Engineer: The starting design is a nanobody against small ribosomal subunit protein bS18 from Gemmataceae. How does it sit?

Target sequence: MQPKKLRRHRHLQCRYCTKQGCPRPAFVDYKDVANLKKMMTSNAKLFGRKRSGLCATYQRAMAEAVKRARFMGLLPYVGE

Starting nanobody: QVQLVESGGGLVQAGGSLRLSCTASGRNFRVDIVAWFRQAPGKERDRVSAIMISSGITWYHDSVKGRFTISRDNAKNTVYLQMNSLKPEDTAVYYCAALVDDPDDPFSSDTYWGQGTQVTVSS

Predicted starting complex, target first:
């Protein structure tokens, strides 16, 4: 039996992803402030992908959610 | 592209009221959030209030809670800021700003600003 030639998803650590892949369309609810804060420093800076472990699609969705939450006043901007 | 036009500013005595309007226009746009900001001379721009257009969920700065009310009329693409019990400390240029979804990219949004409207509260 030949070993499978698999290109493992870089996002096996991504909390939104499973063995079967990552859910699509990607969605992060910006109203869920507690969830957003799990991916942020104490200074309200969003983690980079290496620290967050998110796949590229969910990293973008998280970044957009944070942008909207800041605009809405639910999260501070960095250095505020 | 989206254009925002503020109106309703002016001079009012302390204790008075004003209603600001922010109307969005353009092609192929969907406004997600509208926020009102204000900037007094020599101070940084501060967020006053915001509203999520689809849900109607609102946010208010503590300094204006109970006095200001943000509302929407989605049929007119207009957001209002009803300002009651005005104080001299409310004197500022008021700006509306909109976070607008990109119809071609669900992970992208742009922020648009109006030109501002002066609110002056005399004692």
């Amino acid at each position: 039996m030949q070993p499978k030639k698999l290109r493992r998803h870089r996002h096996l650590q991504c909390r939104y992803c499973t063995k079967q892949g990552c859910p699509r369309p990607a969605f992060v609810d910006y109203k869920d402030v507690a969830n957003l804060k799990k991916m942020m420093t104490s200074n309200a800076k969003l983690f980079g992908r290496k620290r967050s472990g998110l796949c590229a699609t969910y990293q973008r969705a998280m970044a957009e959610a944070v942008k909207r939450a800041r605009f809405m006043g639910l999260l501070p901007y960095v250095g505020e | 592209q989206v254009q925002l036009v503020e109106s309703g500013g002016g001079l009012v005595q302390a204790g008075g009221s004003l209603r600001l309007s922010c109307t969005a226009s353009g092609r192929n746009f969907r406004v997600d959030i509208v926020a009102w900001f204000r900037q007094a001379p020599g101070k940084e721009r501060d967020r006053v209030s915001a509203i999520m257009i689809s849900s109607g969920i609102t946010w208010y700065h503590d300094s204006v809670k109970g006095r200001f009310t943000i509302s929407r009329d989605n049929a007119k693409n207009t957001v209002y800021l009803q300002m009651n019990s005005l104080k001299p400390e409310d004197t500022a240029v008021y700006y509306c700003a909109a976070l607008v979804d990109d119809p071609d990219d669900p992970f992208s949004s742009d922020t648009y600003w109006g030109q501002g409207t002066q609110v002056t509260v005399s004692s």

Analyst: Structures and mutation effects alike are computed predictions, not measurements. Numbering is sequential along each chain. The nanobody covers a helical stretch of the target and nearby loops. Binder I33, A35, A97, L99 and T111 surround target F71, while I33, A50 and M52 meet target M72. Binder D32 and D101 form salt bridges with target R68, and framework R47 hydrogen-bonds to the target backbone.

Engineer: The first round makes I33->Q, L99->N and S109->E. I33 packs against target Y30, R68, F71 and M72, L99 against K67, R68 and F71, and S109 hydrogen-bonds to E64 and K67. What happens?

Analyst: A large predicted loss, with no reliable pose. Polar groups may suit the greasy F71 patch poorly, and glutamate may repel target E64, but the effects cannot be separated.

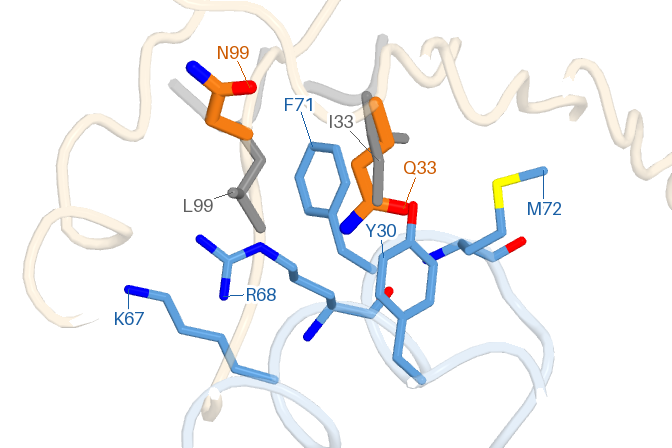
I33->Q and L99->N near target Y30, K67, R68, F71 and M72, with old side chains gray, new ones orange and target residues blue. Dashes in these pictures mark polar contacts in a single prediction; the discussion ignores those that don't recur across predictions.

Engineer: What about I33->V, F107->S and T111->I? Besides I33's contacts, F107 lies against target A26, T57, R60 and A61, and T111 against F71.

Analyst: These are predicted to be strongly deleterious, and the placement is uncertain. Removing the ring at 107 plausibly costs packing, though the other mutations may contribute.

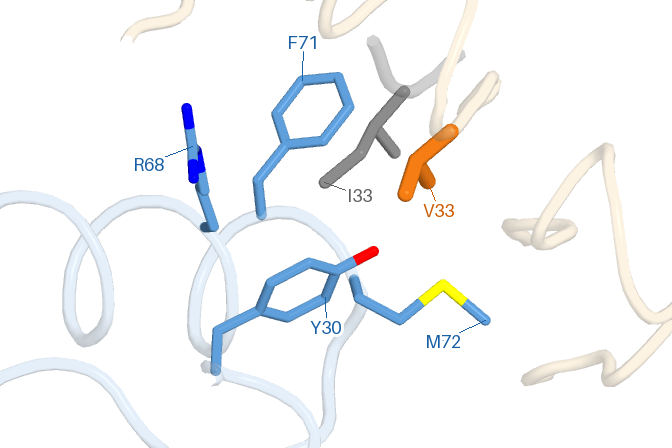
I33->V beside target Y30, R68, F71 and M72.

Engineer: Take N28->T, M52->D and I57->F. N28 has no stable contact, M52 rests on target Y30, K31 and M72, and I57 on K31.

Analyst: The set is predicted to stabilize the complex and becomes the baseline. D52 hydrogen-bonds to target Y30, and F57 spreads over K31, M72 and L74, while T28 makes no lasting contact. Either the new bond or the broader packing could explain the gain.

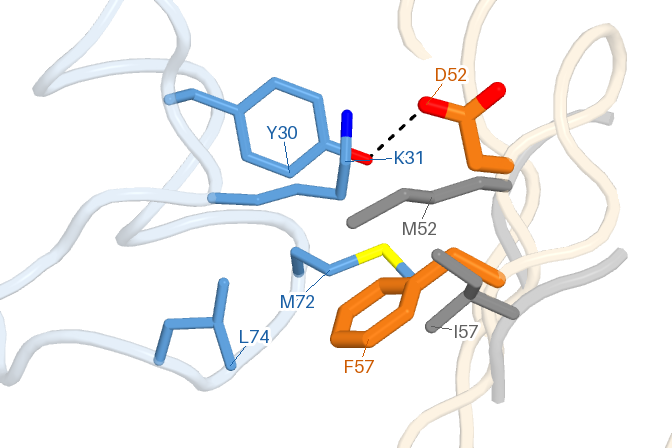
I57->F and M52->D with target Y30, K31, M72 and L74.

Engineer: How do D52->F, F57->I and S108->T fare? They replace that Y30 bond, that ring and a serine grazing target E64.

Analyst: They are predicted to be neutral, so the baseline stays. The pose shifts: F52 packs against target Y30 and R68, I57 and T108 have no stable contacts, and binder W59 leaves target G73. New contacts, including binder P106's backbone bond to target K67, may offset the losses.

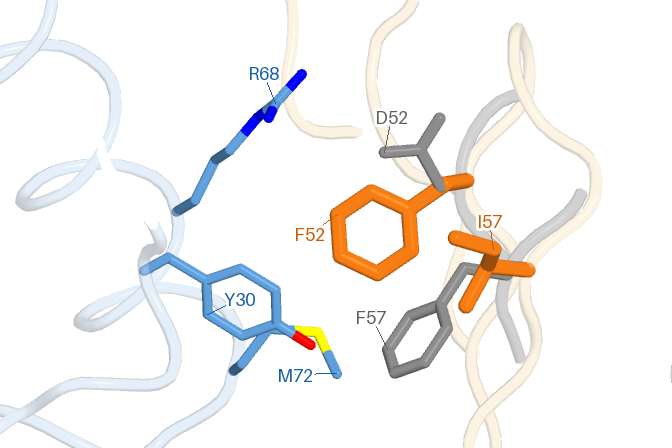
D52->F and F57->I with target Y30, R68 and M72.

Engineer: Next are I33->N, A35->P and D105->Y. I33 and A35 both touch target F71, and D105 forms a salt bridge with target R60.

Analyst: The predicted loss is large. The nanobody adopts a different pose, with N33 against target F71 and hydrogen-bonded to Y77, P35 against Y77, and Y105 without a steady partner. Altering the residues around F71 may undermine the original fit, as may losing the salt bridge.

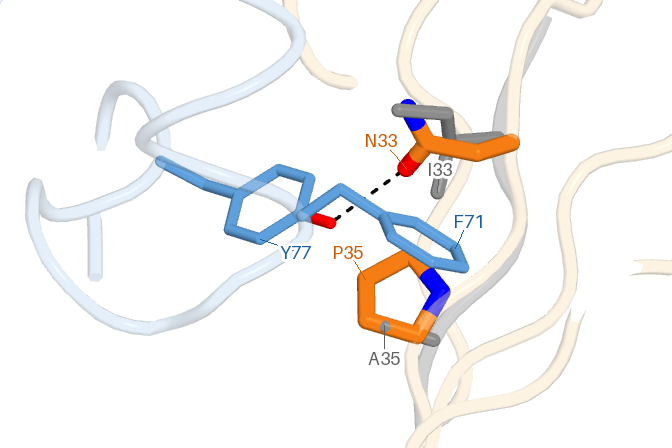
I33->N and A35->P with target F71 and Y77.

Engineer: And F107->Y alone, where the ring sits on target A26, T57, R60 and A61?

Analyst: It is predicted to be beneficial and joins the baseline. Tyrosine keeps that packing and adds a hydrogen bond to the backbone of target A26. Since the hydroxyl is the only addition, that bond is the likely reason.

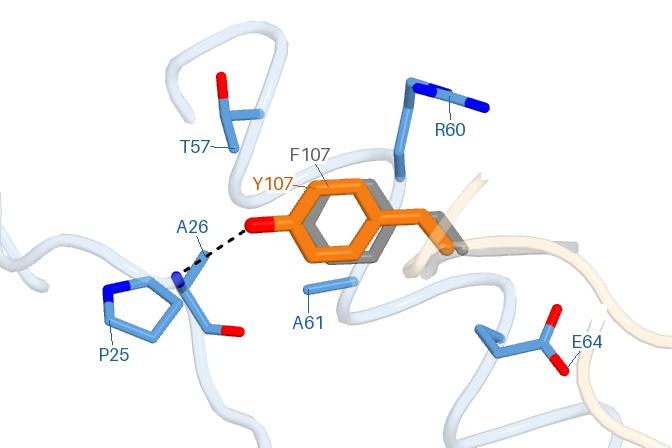
F107->Y among target P25, A26, T57, R60, A61 and E64.

Engineer: Consider I33->V, D52->E and D101->Y. I33 touches target Y30, R68, F71 and M72, D52 bonds to Y30, and D101 pairs with R68.

Analyst: Together they are predicted to destabilize the complex. E52 keeps the Y30 bond and gains salt bridges to target K31 and R68, but V33 retains only F71 and M72, and Y101 merely brushes R68. The added charge pairs apparently do not make up for what is lost.

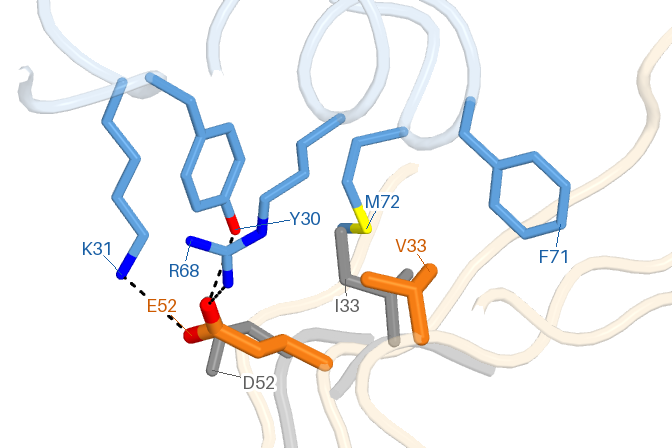
I33->V and D52->E with target Y30, K31, R68, F71 and M72.

Engineer: What comes of I51->L, T58->P and Y107->F? I51 and T58 only skim target M72, while Y107 bonds to the A26 backbone.

Analyst: A predicted loss. L51 and P58 remain marginal, and F107 packs as before without the hydrogen bond. That fits a useful hydroxyl, although proline could also strain CDR2, and binder D101 now lies near the like charge of target E64.

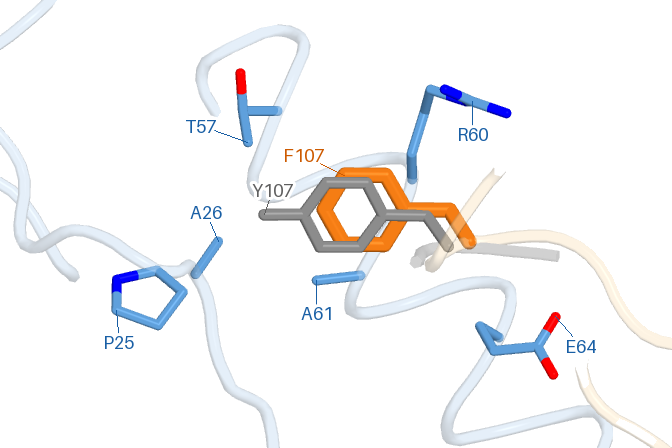
Y107->F beside target A26, T57, R60 and A61.

Engineer: Now F57->I, Y107->G and S108->V. F57 covers target K31, M72 and L74, Y107 lies on A26, T57, R60 and A61, and S108 grazes E64.

Analyst: This round is predicted to be deleterious. I57 keeps only K31, and G107 and V108 just brush target E64 and R68. Giving up both aromatic rings probably removes too much packing.

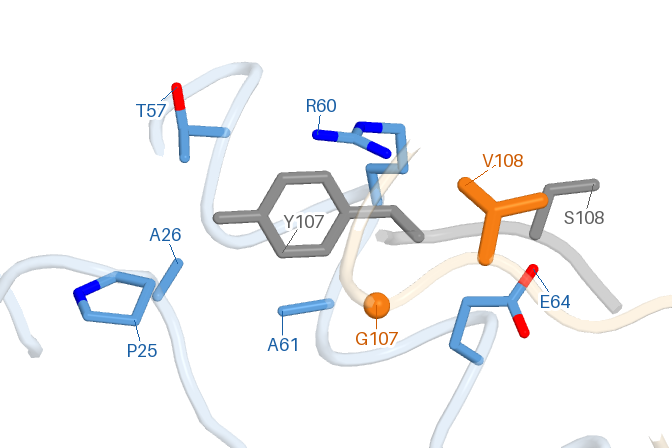
Y107->G and S108->V near target A26, T57, R60, A61 and E64.

Engineer: What does D101->P do by itself? The aspartate forms a salt bridge with target R68.

Analyst: It is predicted to be neutral and is not carried forward. P101 has no stable contact, while binder D32 now packs against R68. The bridge from 101 looks dispensable, perhaps because D32 already pairs with that arginine.

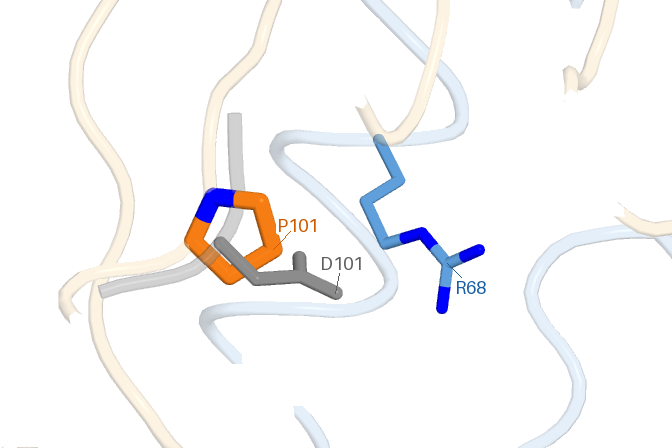
D101->P near target R68.

Engineer: Then L99->M, Y107->F and S108->N? L99 meets target R68 and F71 in this baseline, Y107 bonds to A26, and S108 skims E64.

Analyst: The complex is predicted to be destabilized. M99 adds contact with target K67 and N108 stays peripheral, but F107 loses A26, and binder S109 loses a hydrogen bond to K67. The missing bonds are plausible causes.

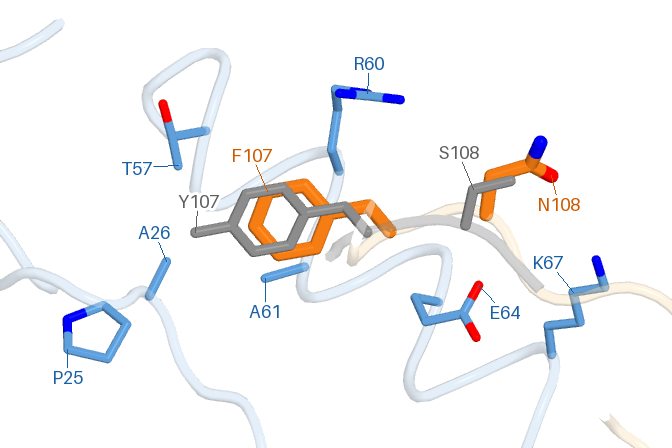
Y107->F and S108->N near target A26, T57, R60, A61, E64 and K67.

Engineer: How about F29->S, D32->E and D101->P? F29 has no steady contact, and both aspartates pair with target R68.

Analyst: A predicted gain, and all three enter the baseline. E32 packs along R68 as well as forming the salt bridge, P101 grazes it, and S29 has no stable contact. Binder F37 reaches target F71, and binder R47 trades its F71 backbone bond for one to L75 and packs on Y77. Glutamate's longer reach may help, but no variant isolates it.

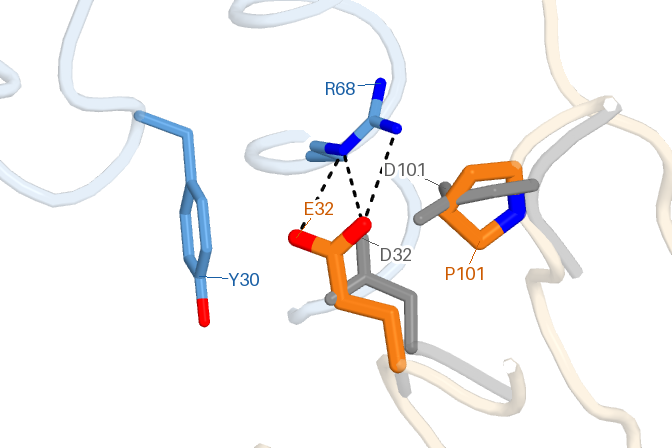
D32->E and D101->P with target Y30 and R68.

Engineer: Take I33->T, Y107->P and S108->P. I33 spans target Y30, R68, F71 and M72, Y107 holds its place at A26, and S108 lightly touches E64.

Analyst: They are predicted to be strongly deleterious. T33 loses Y30, both prolines make only glancing contact, and binder F37 leaves target F71. The missing ring probably matters, and consecutive prolines may also distort CDR3.

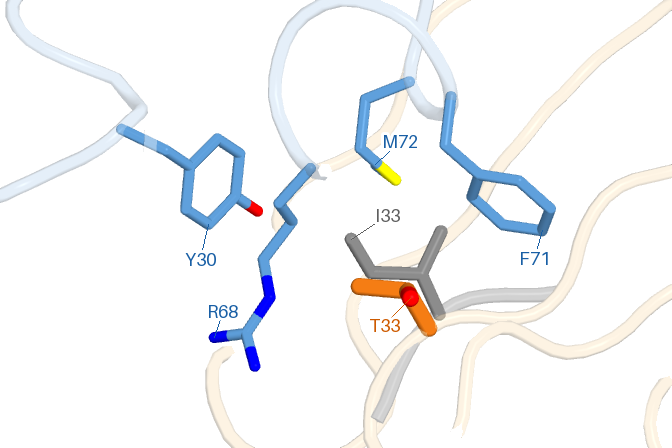
I33->T with target Y30, R68, F71 and M72.

Engineer: And Y107->A alone, replacing the ring that lies on target A26, T57, R60 and A61?

Analyst: That gives a large predicted loss. Alanine only skims target A26, E64 and R68, and binder D105 loses its salt bridge to R60. The ring seems to anchor this part of CDR3. The contacts do not explain why the round with glycine here loses less.

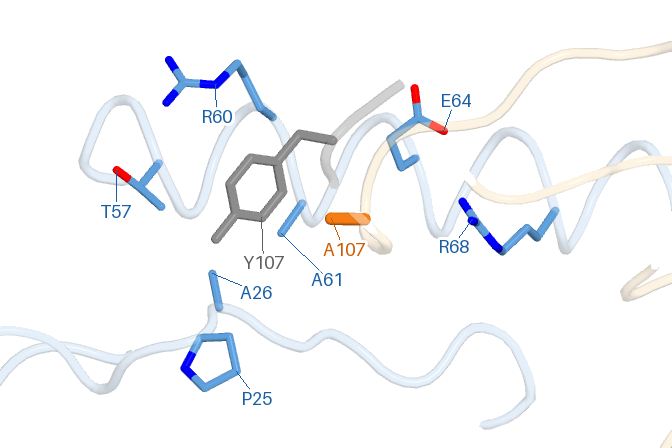
Y107->A among target A26, T57, R60, A61, E64 and R68.

Engineer: What of E32->Y, A35->V and A50->M? E32 pairs with target R68, A35 touches F71, and A50 touches M72.

Analyst: They are predicted to destabilize the complex severely, leaving no dependable pose. Larger side chains may crowd F71 and M72, and tyrosine cannot replace the charge pair.

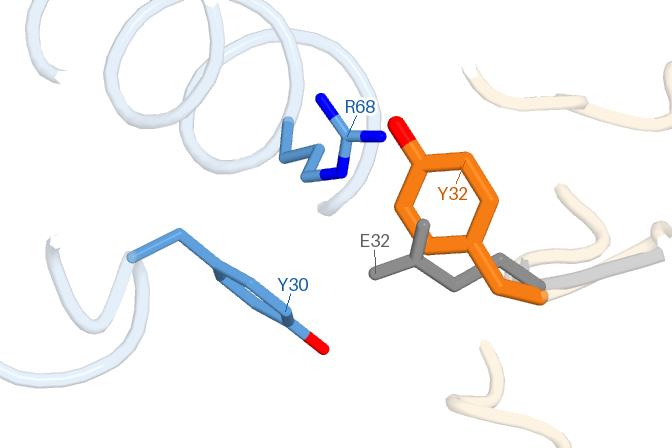
E32->Y near target Y30 and R68.

Engineer: Next, D52->W, A98->K and S109->E. D52 bonds to target Y30, A98 grazes F71, and S109 bonds to E64 and K67.

Analyst: The predicted loss is large, with the placement unresolved. Both rounds containing E109 end this way, consistent with repulsion from target E64, but neither isolates it. Tryptophan's bulk or a lysine near F71 could also be responsible.

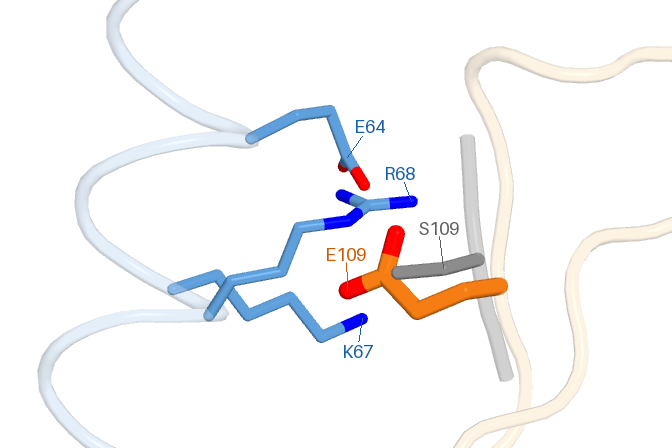
S109->E near target E64, K67 and R68.

Engineer: What about Y107->F on its own, where tyrosine packs against the target and bonds to its A26 backbone?

Analyst: It is predicted to be deleterious. Phenylalanine preserves the packing on target A26, T57, R60 and A61 but lacks the hydrogen bond. This mirrors the earlier gain and supports a role for the hydroxyl.

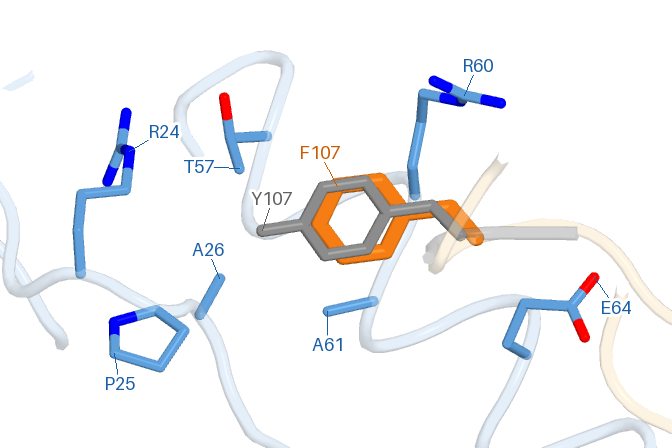
Y107->F with target R24, P25, A26, T57, R60, A61 and E64.

Engineer: Now A50->Y, Y107->D and T111->F. A50 meets target M72, Y107 sits at A26, T57, R60 and A61, and T111 meets F71.

Analyst: The combination is predicted to be highly destabilizing, and no trustworthy pose emerges. Aspartate cannot supply the ring's packing, and new rings at 50 and 111 may not fit.

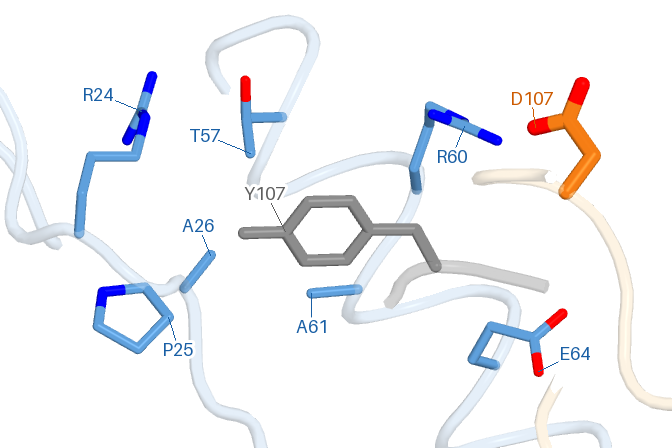
Y107->D near target R24, A26, T57, R60, A61 and E64.

Engineer: How do E32->P, A98->L and D110->S fare? E32 packs and pairs with target R68, A98 skims F71, and D110 skims K67.

Analyst: A predicted loss. P32 has no steady contact, L98 and S110 stay marginal, and binder T111 leaves target F71. With proline already at 101, R68 now lacks both its original acidic partners, a plausible cause.

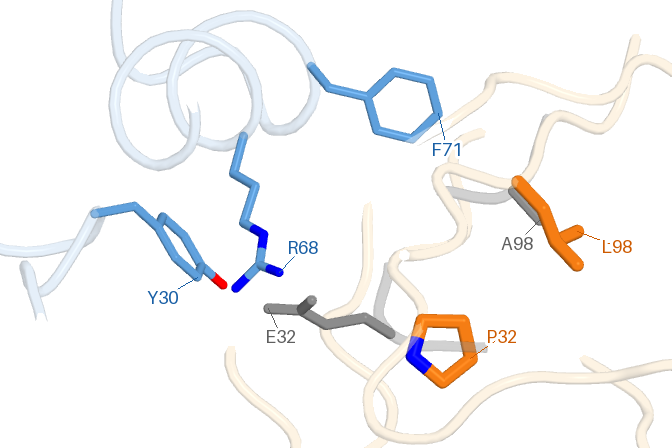
E32->P and A98->L with target Y30, R68 and F71.

Engineer: Which design comes out best overall?

Analyst: The baseline carrying N28->T, F29->S, D32->E, M52->D, I57->F, D101->P and F107->Y. It shows a large predicted gain over the start, with a confidently modelled interface.

Final nanobody: QVQLVESGGGLVQAGGSLRLSCTASGRTSRVEIVAWFRQAPGKERDRVSAIDISSGFTWYHDSVKGRFTISRDNAKNTVYLQMNSLKPEDTAVYYCAALVPDPDDPYSSDTYWGQGTQVTVSS

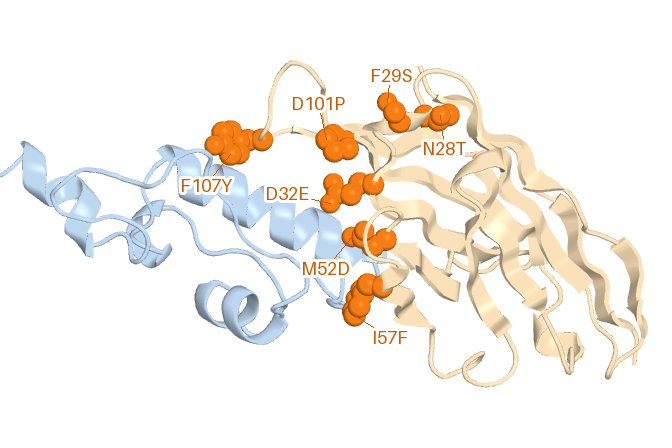
The whole final complex, with the target pale blue, the binder pale orange and side chains that differ from the start as orange spheres.

Engineer: So what does this target want from a binder?

Analyst: The predictions favor a close, largely nonpolar fit around target F71 and M72, supplied by binder I33, A35, F37, A50, A97, L99 and T111. The clearest preference is tyrosine at binder 107, whose ring packs on target A26, T57, R60 and A61 while its hydroxyl likely secures the A26 backbone.

Around that core, they favor an acid at binder 32 for target R68, with the one at 101 dispensable, and a small polar residue at 109 for target E64 and K67. Binder D52 and F57 suit the target's Y30, K31 and M72 region, although another arrangement fares about as well. Binder D105 pairs with target R60, and R47 and W59 hydrogen-bond to the target backbone.

The predictions argue most directly against removing the ring or hydroxyl at 107. On evidence from combined mutations only, they also disfavor smaller or polar residues at 33, extra bulk at 35, 50 and 111, glutamate at 109, and leaving target R68 without an acidic partner.